User: The target is the small subunit of exodeoxyribonuclease 7: MTDKPVKDMSFEEAMRELEQVVSQLERGDVALEESIKLYERGAALKAQCEEKLKAAEEKVAAITLDRDGQPTGTTPVETD
The starting design is a 68-residue minibinder: SNRIVREAREAAEEVLKAASGPEYEPIRLIAGSYFVIIRFLVLSGDYEGAERLLNRLISFAEKVKKNQ

The predicted pose of the binder on its target:
């Protein structure tokens, strides 16, 4: 776990901390007040992970399409 | 529910098998991220959101397998 603000975390850091939050909540042995704090932290971590996930997926798609030679790039207008 | 989490784990594991090796770490990170977010959504009671992300993870796993 880290003191670092969520907005400053890398994708890997945010995912790792969210895993810890999720694992703690899944065990179910956390007091109500602590659970509320974990859900609040988890929501912030989840938002960061979603942002980074979107960026990572776009990068991976561009790499795989480019490696297959000549991708059409603007596929929606291809056949109509 | 246990079904959404179970299917998410299975799909993420398929990605890890298909994308082994250091050059595929970004792909494995994506799969892990889907899995942990889905588990959080289930814990939060957002089963519709969890189902949507599960379907996205499954689609991602299929793309990864086709590119191997």
Where do they meet?

Reply: The binder's second helix lies along the target's helices, on a surface that mixes nonpolar residues such as F11, L18, V22, L53 and V60 with charged ones such as E19, E26, K46 and E57. Every structure and binding effect here is a computer prediction, not a measurement.

User: What does R39Y do in the binder's second helix?

Reply: The modelled interaction gets weaker. Arginine forms salt bridges with target E19 and E26 and rests against V22. Tyrosine keeps V22 and hydrogen-bonds to E26, but the pose shifts and both bridges go. This acidic patch probably prefers a positive charge.

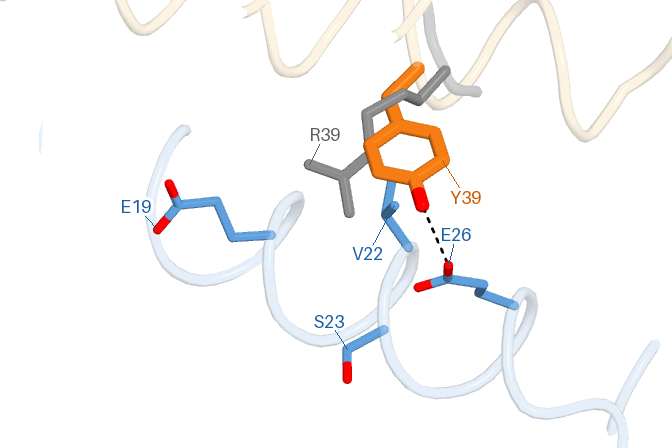
R39Y near target E19, V22 and E26, with the old side chain gray, the new one orange and target residues blue. Only one of the repeated predictions is pictured each time, with dashes for its possible hydrogen bonds; the text counts only contacts that most of the models share.

User: And L29F, earlier in that helix?

Reply: It is predicted to be harmless, with no clear gain. Leucine lies against target F11 and E12. In a shifted pose, phenylalanine instead meets target L18, L25, Y39, G42, A43 and K46, while binder R56 pairs with target E26. The starting design stays.

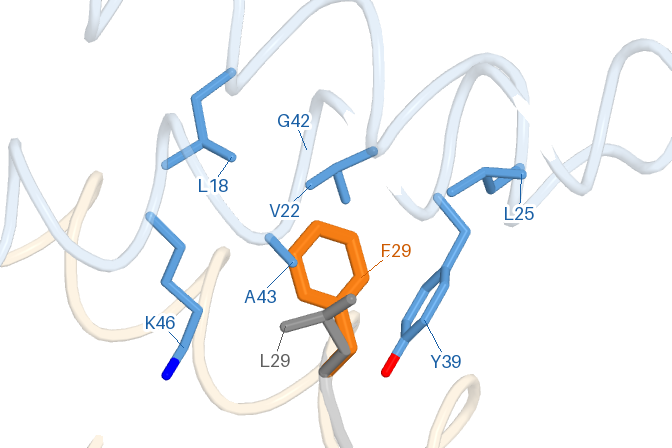
L29F with target L18, L25, Y39 and K46, the old binder overlaid on the new pose.

User: How does S44A fare?

Reply: It is predicted to be very harmful. Serine only grazes target Y39, and alanine makes no lasting contact. So small a difference in contacts does not explain the loss.

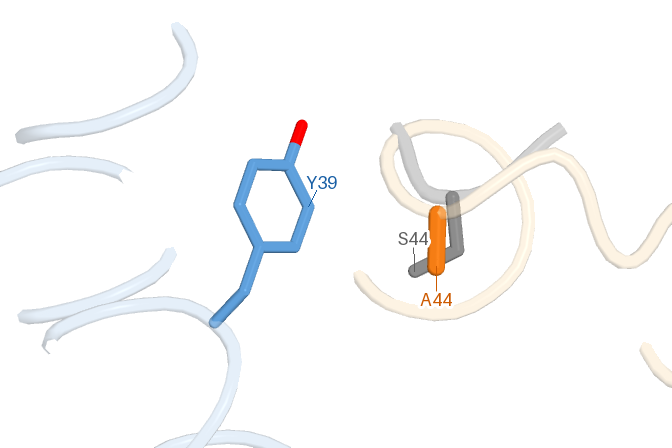
S44A beside target Y39.

User: What about F40N in the second helix?

Reply: The modelled interaction gets much weaker. Phenylalanine sits among target L18, V22, Y39, G42, A43 and K46, whereas the mutant has no reliable placement. A small polar amide is probably a poor filler for this largely nonpolar pocket.

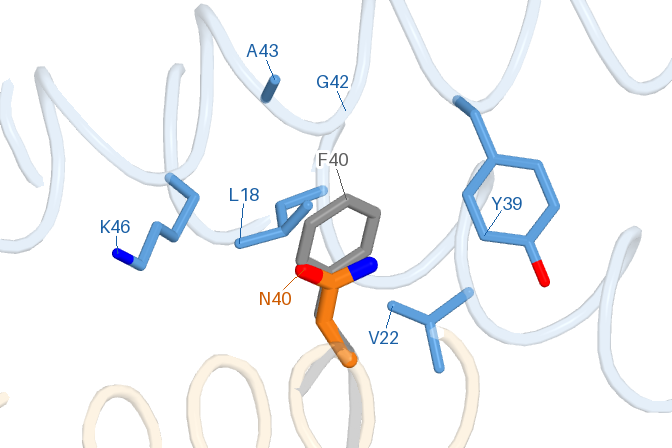
F40N overlaid on the earlier pose, with target L18, V22, Y39 and K46.

User: Back at position 44, what does S44F do?

Reply: The change is predicted to be harmful. Serine's light touch on target Y39 disappears, and the ring finds no steady partner. Both a smaller and a larger nonpolar residue lose here, so the hydroxyl may matter, though the contacts do not show how.

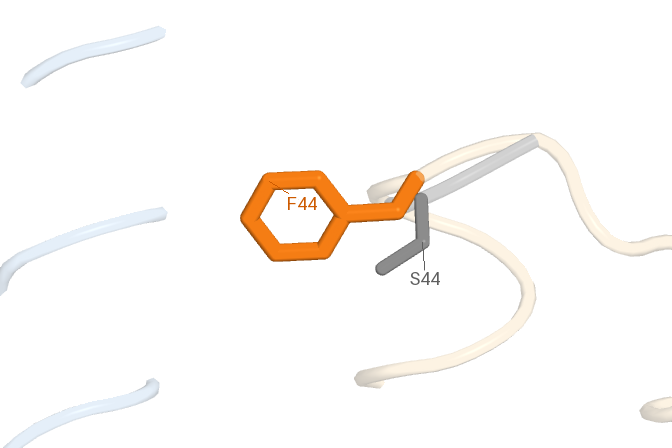
S44F, with the old binder overlaid on the new pose.

User: And S20P, in a binder loop?

Reply: It is predicted to be helpful, and this mutant becomes the best design so far. Neither residue holds a target contact, but the pose shifts and binder L43 gains packing against target Y39. Proline may act indirectly by stiffening the loop.

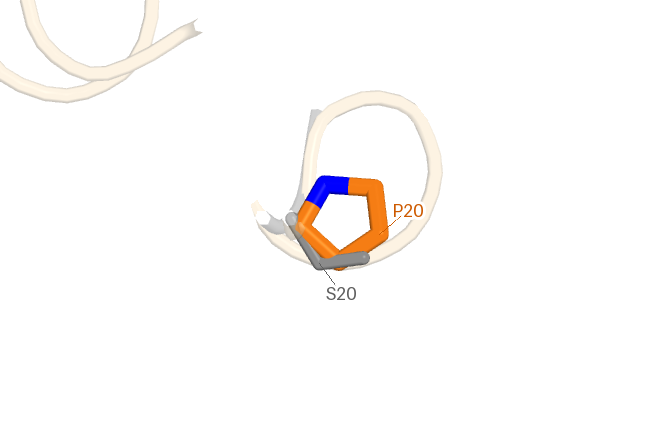
S20P, with no target residue close enough to draw.

User: With S20P carried forward, what does E25Y do?

Reply: The modelled interaction gets weaker. Glutamate sits near the like charge of target E12, while tyrosine meets target Y39 and D80 in a different pose. Removing an apparent repulsion does not necessarily help when the whole binder settles elsewhere.

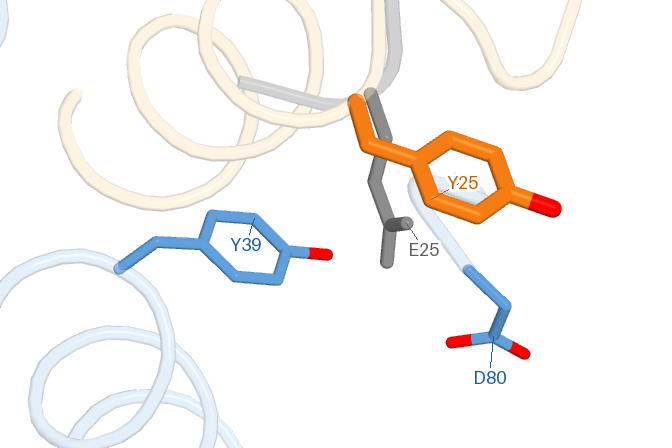
E25Y with target Y39 and D80, the old binder overlaid on the new pose.

User: How about F40V?

Reply: The predicted harm is large. Valine keeps target L18, V22 and K46 but misses Y39, G42 and A43. Binder V36 also loses target V22, and binder L43 loses its packing and backbone hydrogen bond with target Y39. Together with F40N, this suggests the pocket needs bulk as well as nonpolar character.

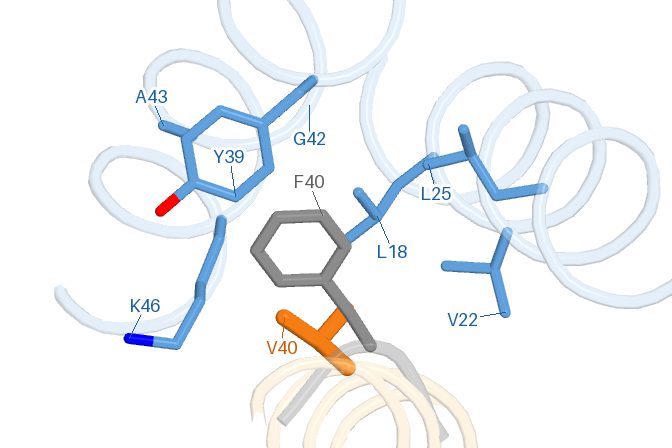
F40V among target L18, V22, Y39, G42, A43 and K46.

User: What happens with S33Y, midway along the second helix?

Reply: The modelled interaction gets weaker. Serine fits against target F11 and M15; tyrosine keeps both and adds L53. Binder V36 and I37 gain target M15, but binder L29 loses target F11 and V36 loses target V22. The ring may be too large to let its neighbours sit as before.

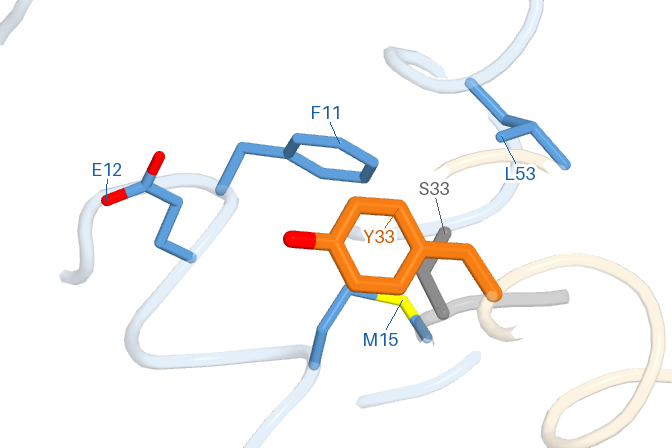
S33Y with target F11, E12, M15 and L53.

User: And I27M?

Reply: This change is predicted to be very harmful. Both side chains touch target V60, but the pose shifts, parting binder V36 from target V22 and loosening binder L43 from target Y39. Branched isoleucine may hold the helix in place better than flexible methionine.

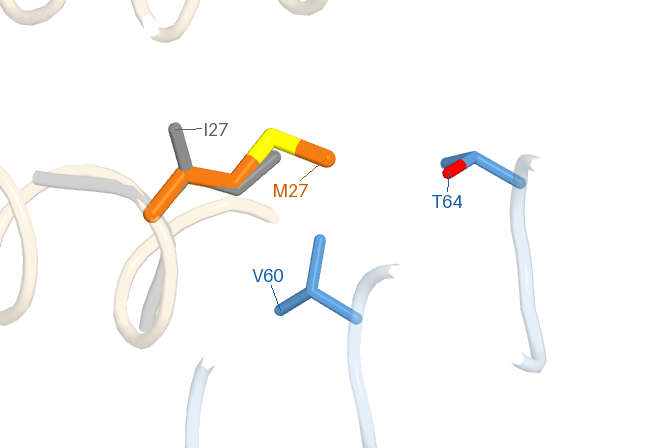
I27M near target V60 and T64.

User: What does R39H do?

Reply: The modelled interaction gets far weaker. Histidine retains target V22 and hydrogen-bonds to E26, but neither salt bridge survives, probably because it is shorter and mostly neutral. Binder V36 also loses target V22, and L43 loses packing on target L25 and Y39.

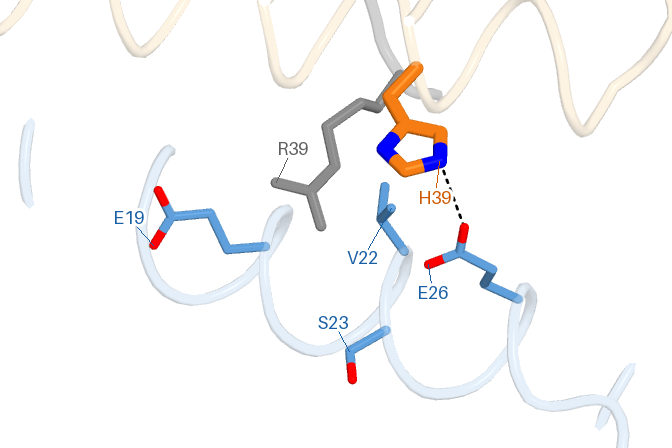
R39H with target E19, V22 and E26.

User: And R39P?

Reply: It is predicted to be very harmful. Proline gives up both salt bridges and only brushes target V22, while binder V36 and L43 lose the same contacts as with histidine. Proline may also distort the helix.

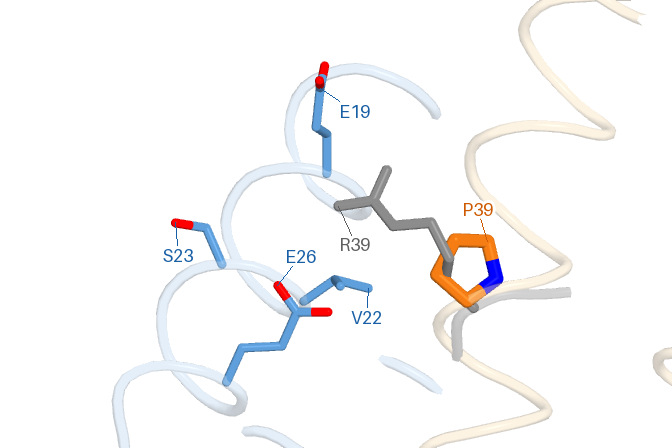
R39P with target E19, V22 and E26.

User: What about R39T?

Reply: The modelled interaction gets much weaker, and the binder has no dependable pose. Short, neutral threonine cannot reproduce arginine's bridges to target E19 and E26. Every replacement tried here loses that charge pairing, which is the likely common cause.

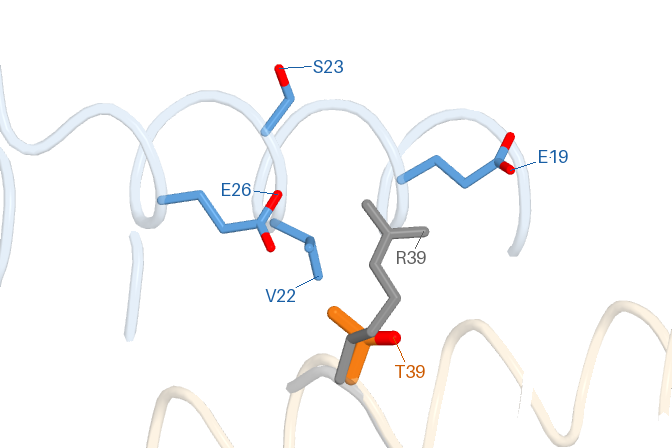
R39T with target E19, V22 and E26.

User: How does N67Q, in the third helix, fare?

Reply: Large harm is predicted. Asparagine lightly touches target T64, and glutamine has no stable contact. The pose shifts, with binder V36 losing target V22 and L43 losing target L25. Why one extra methylene does so much is unclear.

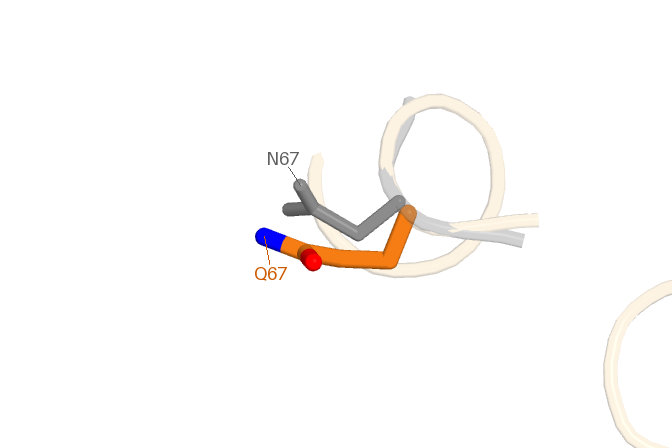
N67Q, with the old binder overlaid on the new pose.

User: And P26E, near the start of the second helix?

Reply: The modelled interaction gets stronger, so the best design so far is now S20P/P26E. Proline has no steady target contact, whereas glutamate lies against target A56 and K59. Its longer side chain probably extends the interface, and the lysine may suit its charge, although no salt bridge appears.

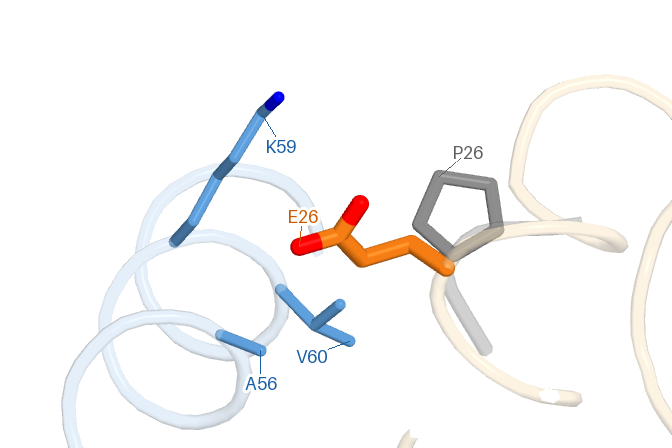
P26E beside target A56, K59 and V60.

User: On that background, what does Q68N do at the binder's tail?

Reply: It is predicted to be harmless but no better, and is not kept. Neither amide holds on to the target, and binder N67 loses its contact with target T64 at no evident cost.

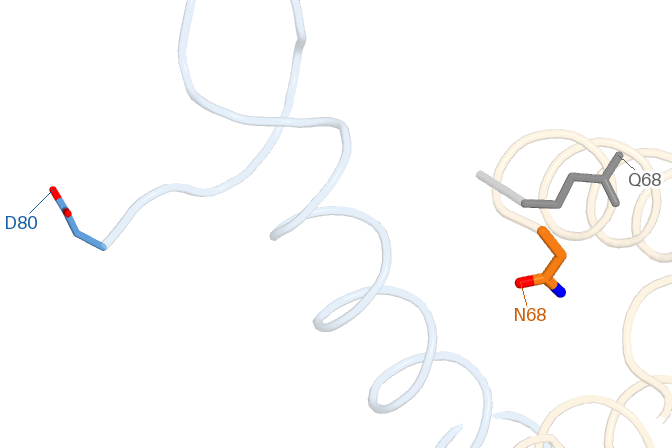
Q68N near target D80.

User: And K66S in the third helix?

Reply: The modelled interaction stays about the same, so lysine remains. Neither residue has a lasting target contact, which probably explains the tolerance.

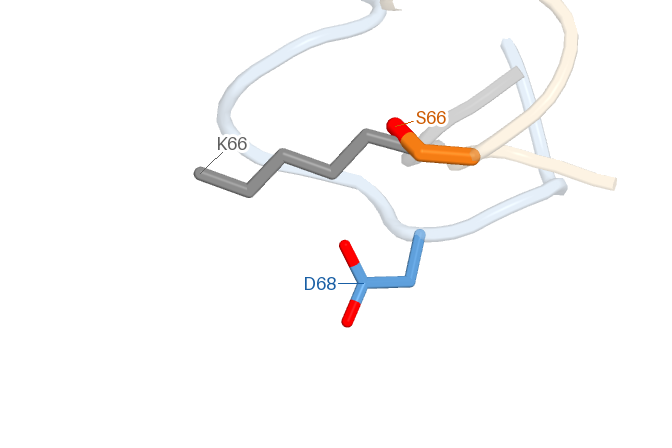
K66S near target D68.

User: Which design comes out best, and what does this target want?

Reply: The best is S20P/P26E, with a confidently predicted interface and a modelled interaction much stronger than the start's: SNRIVREAREAAEEVLKAAPGPEYEEIRLIAGSYFVIIRFLVLSGDYEGAERLLNRLISFAEKVKKNQ

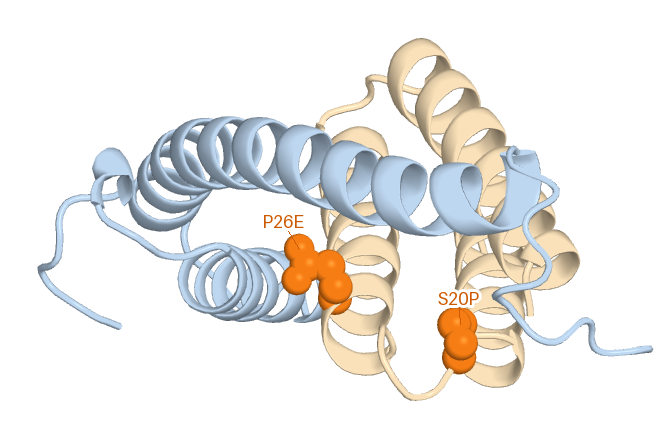
The final complex, with the target pale blue, the binder pale orange and the changed side chains as orange spheres.

The predictions favor a helix with a large nonpolar ring at binder F40, filling the pocket around target L18, V22 and Y39, and a long positive side chain at binder R39, bridging target E19 and E26. They also favor branched I27 against target V60, small S33 against target F11 and M15, glutamate at binder 26 beside target A56 and K59, and proline in the loop at 20.

Binder L29, I30, Y34, V36, I37 and L43 supply further packing, and binder R28 and R56 pair with target E12 and E57. Of these, only L29 is varied, so the others' importance is inferred from contacts.

The predictions argue against shrinking binder F40, neutralizing R39, or placing tyrosine at 25 or 33. They also favor keeping binder S44 and N67, which are sensitive despite their slight contact with the target.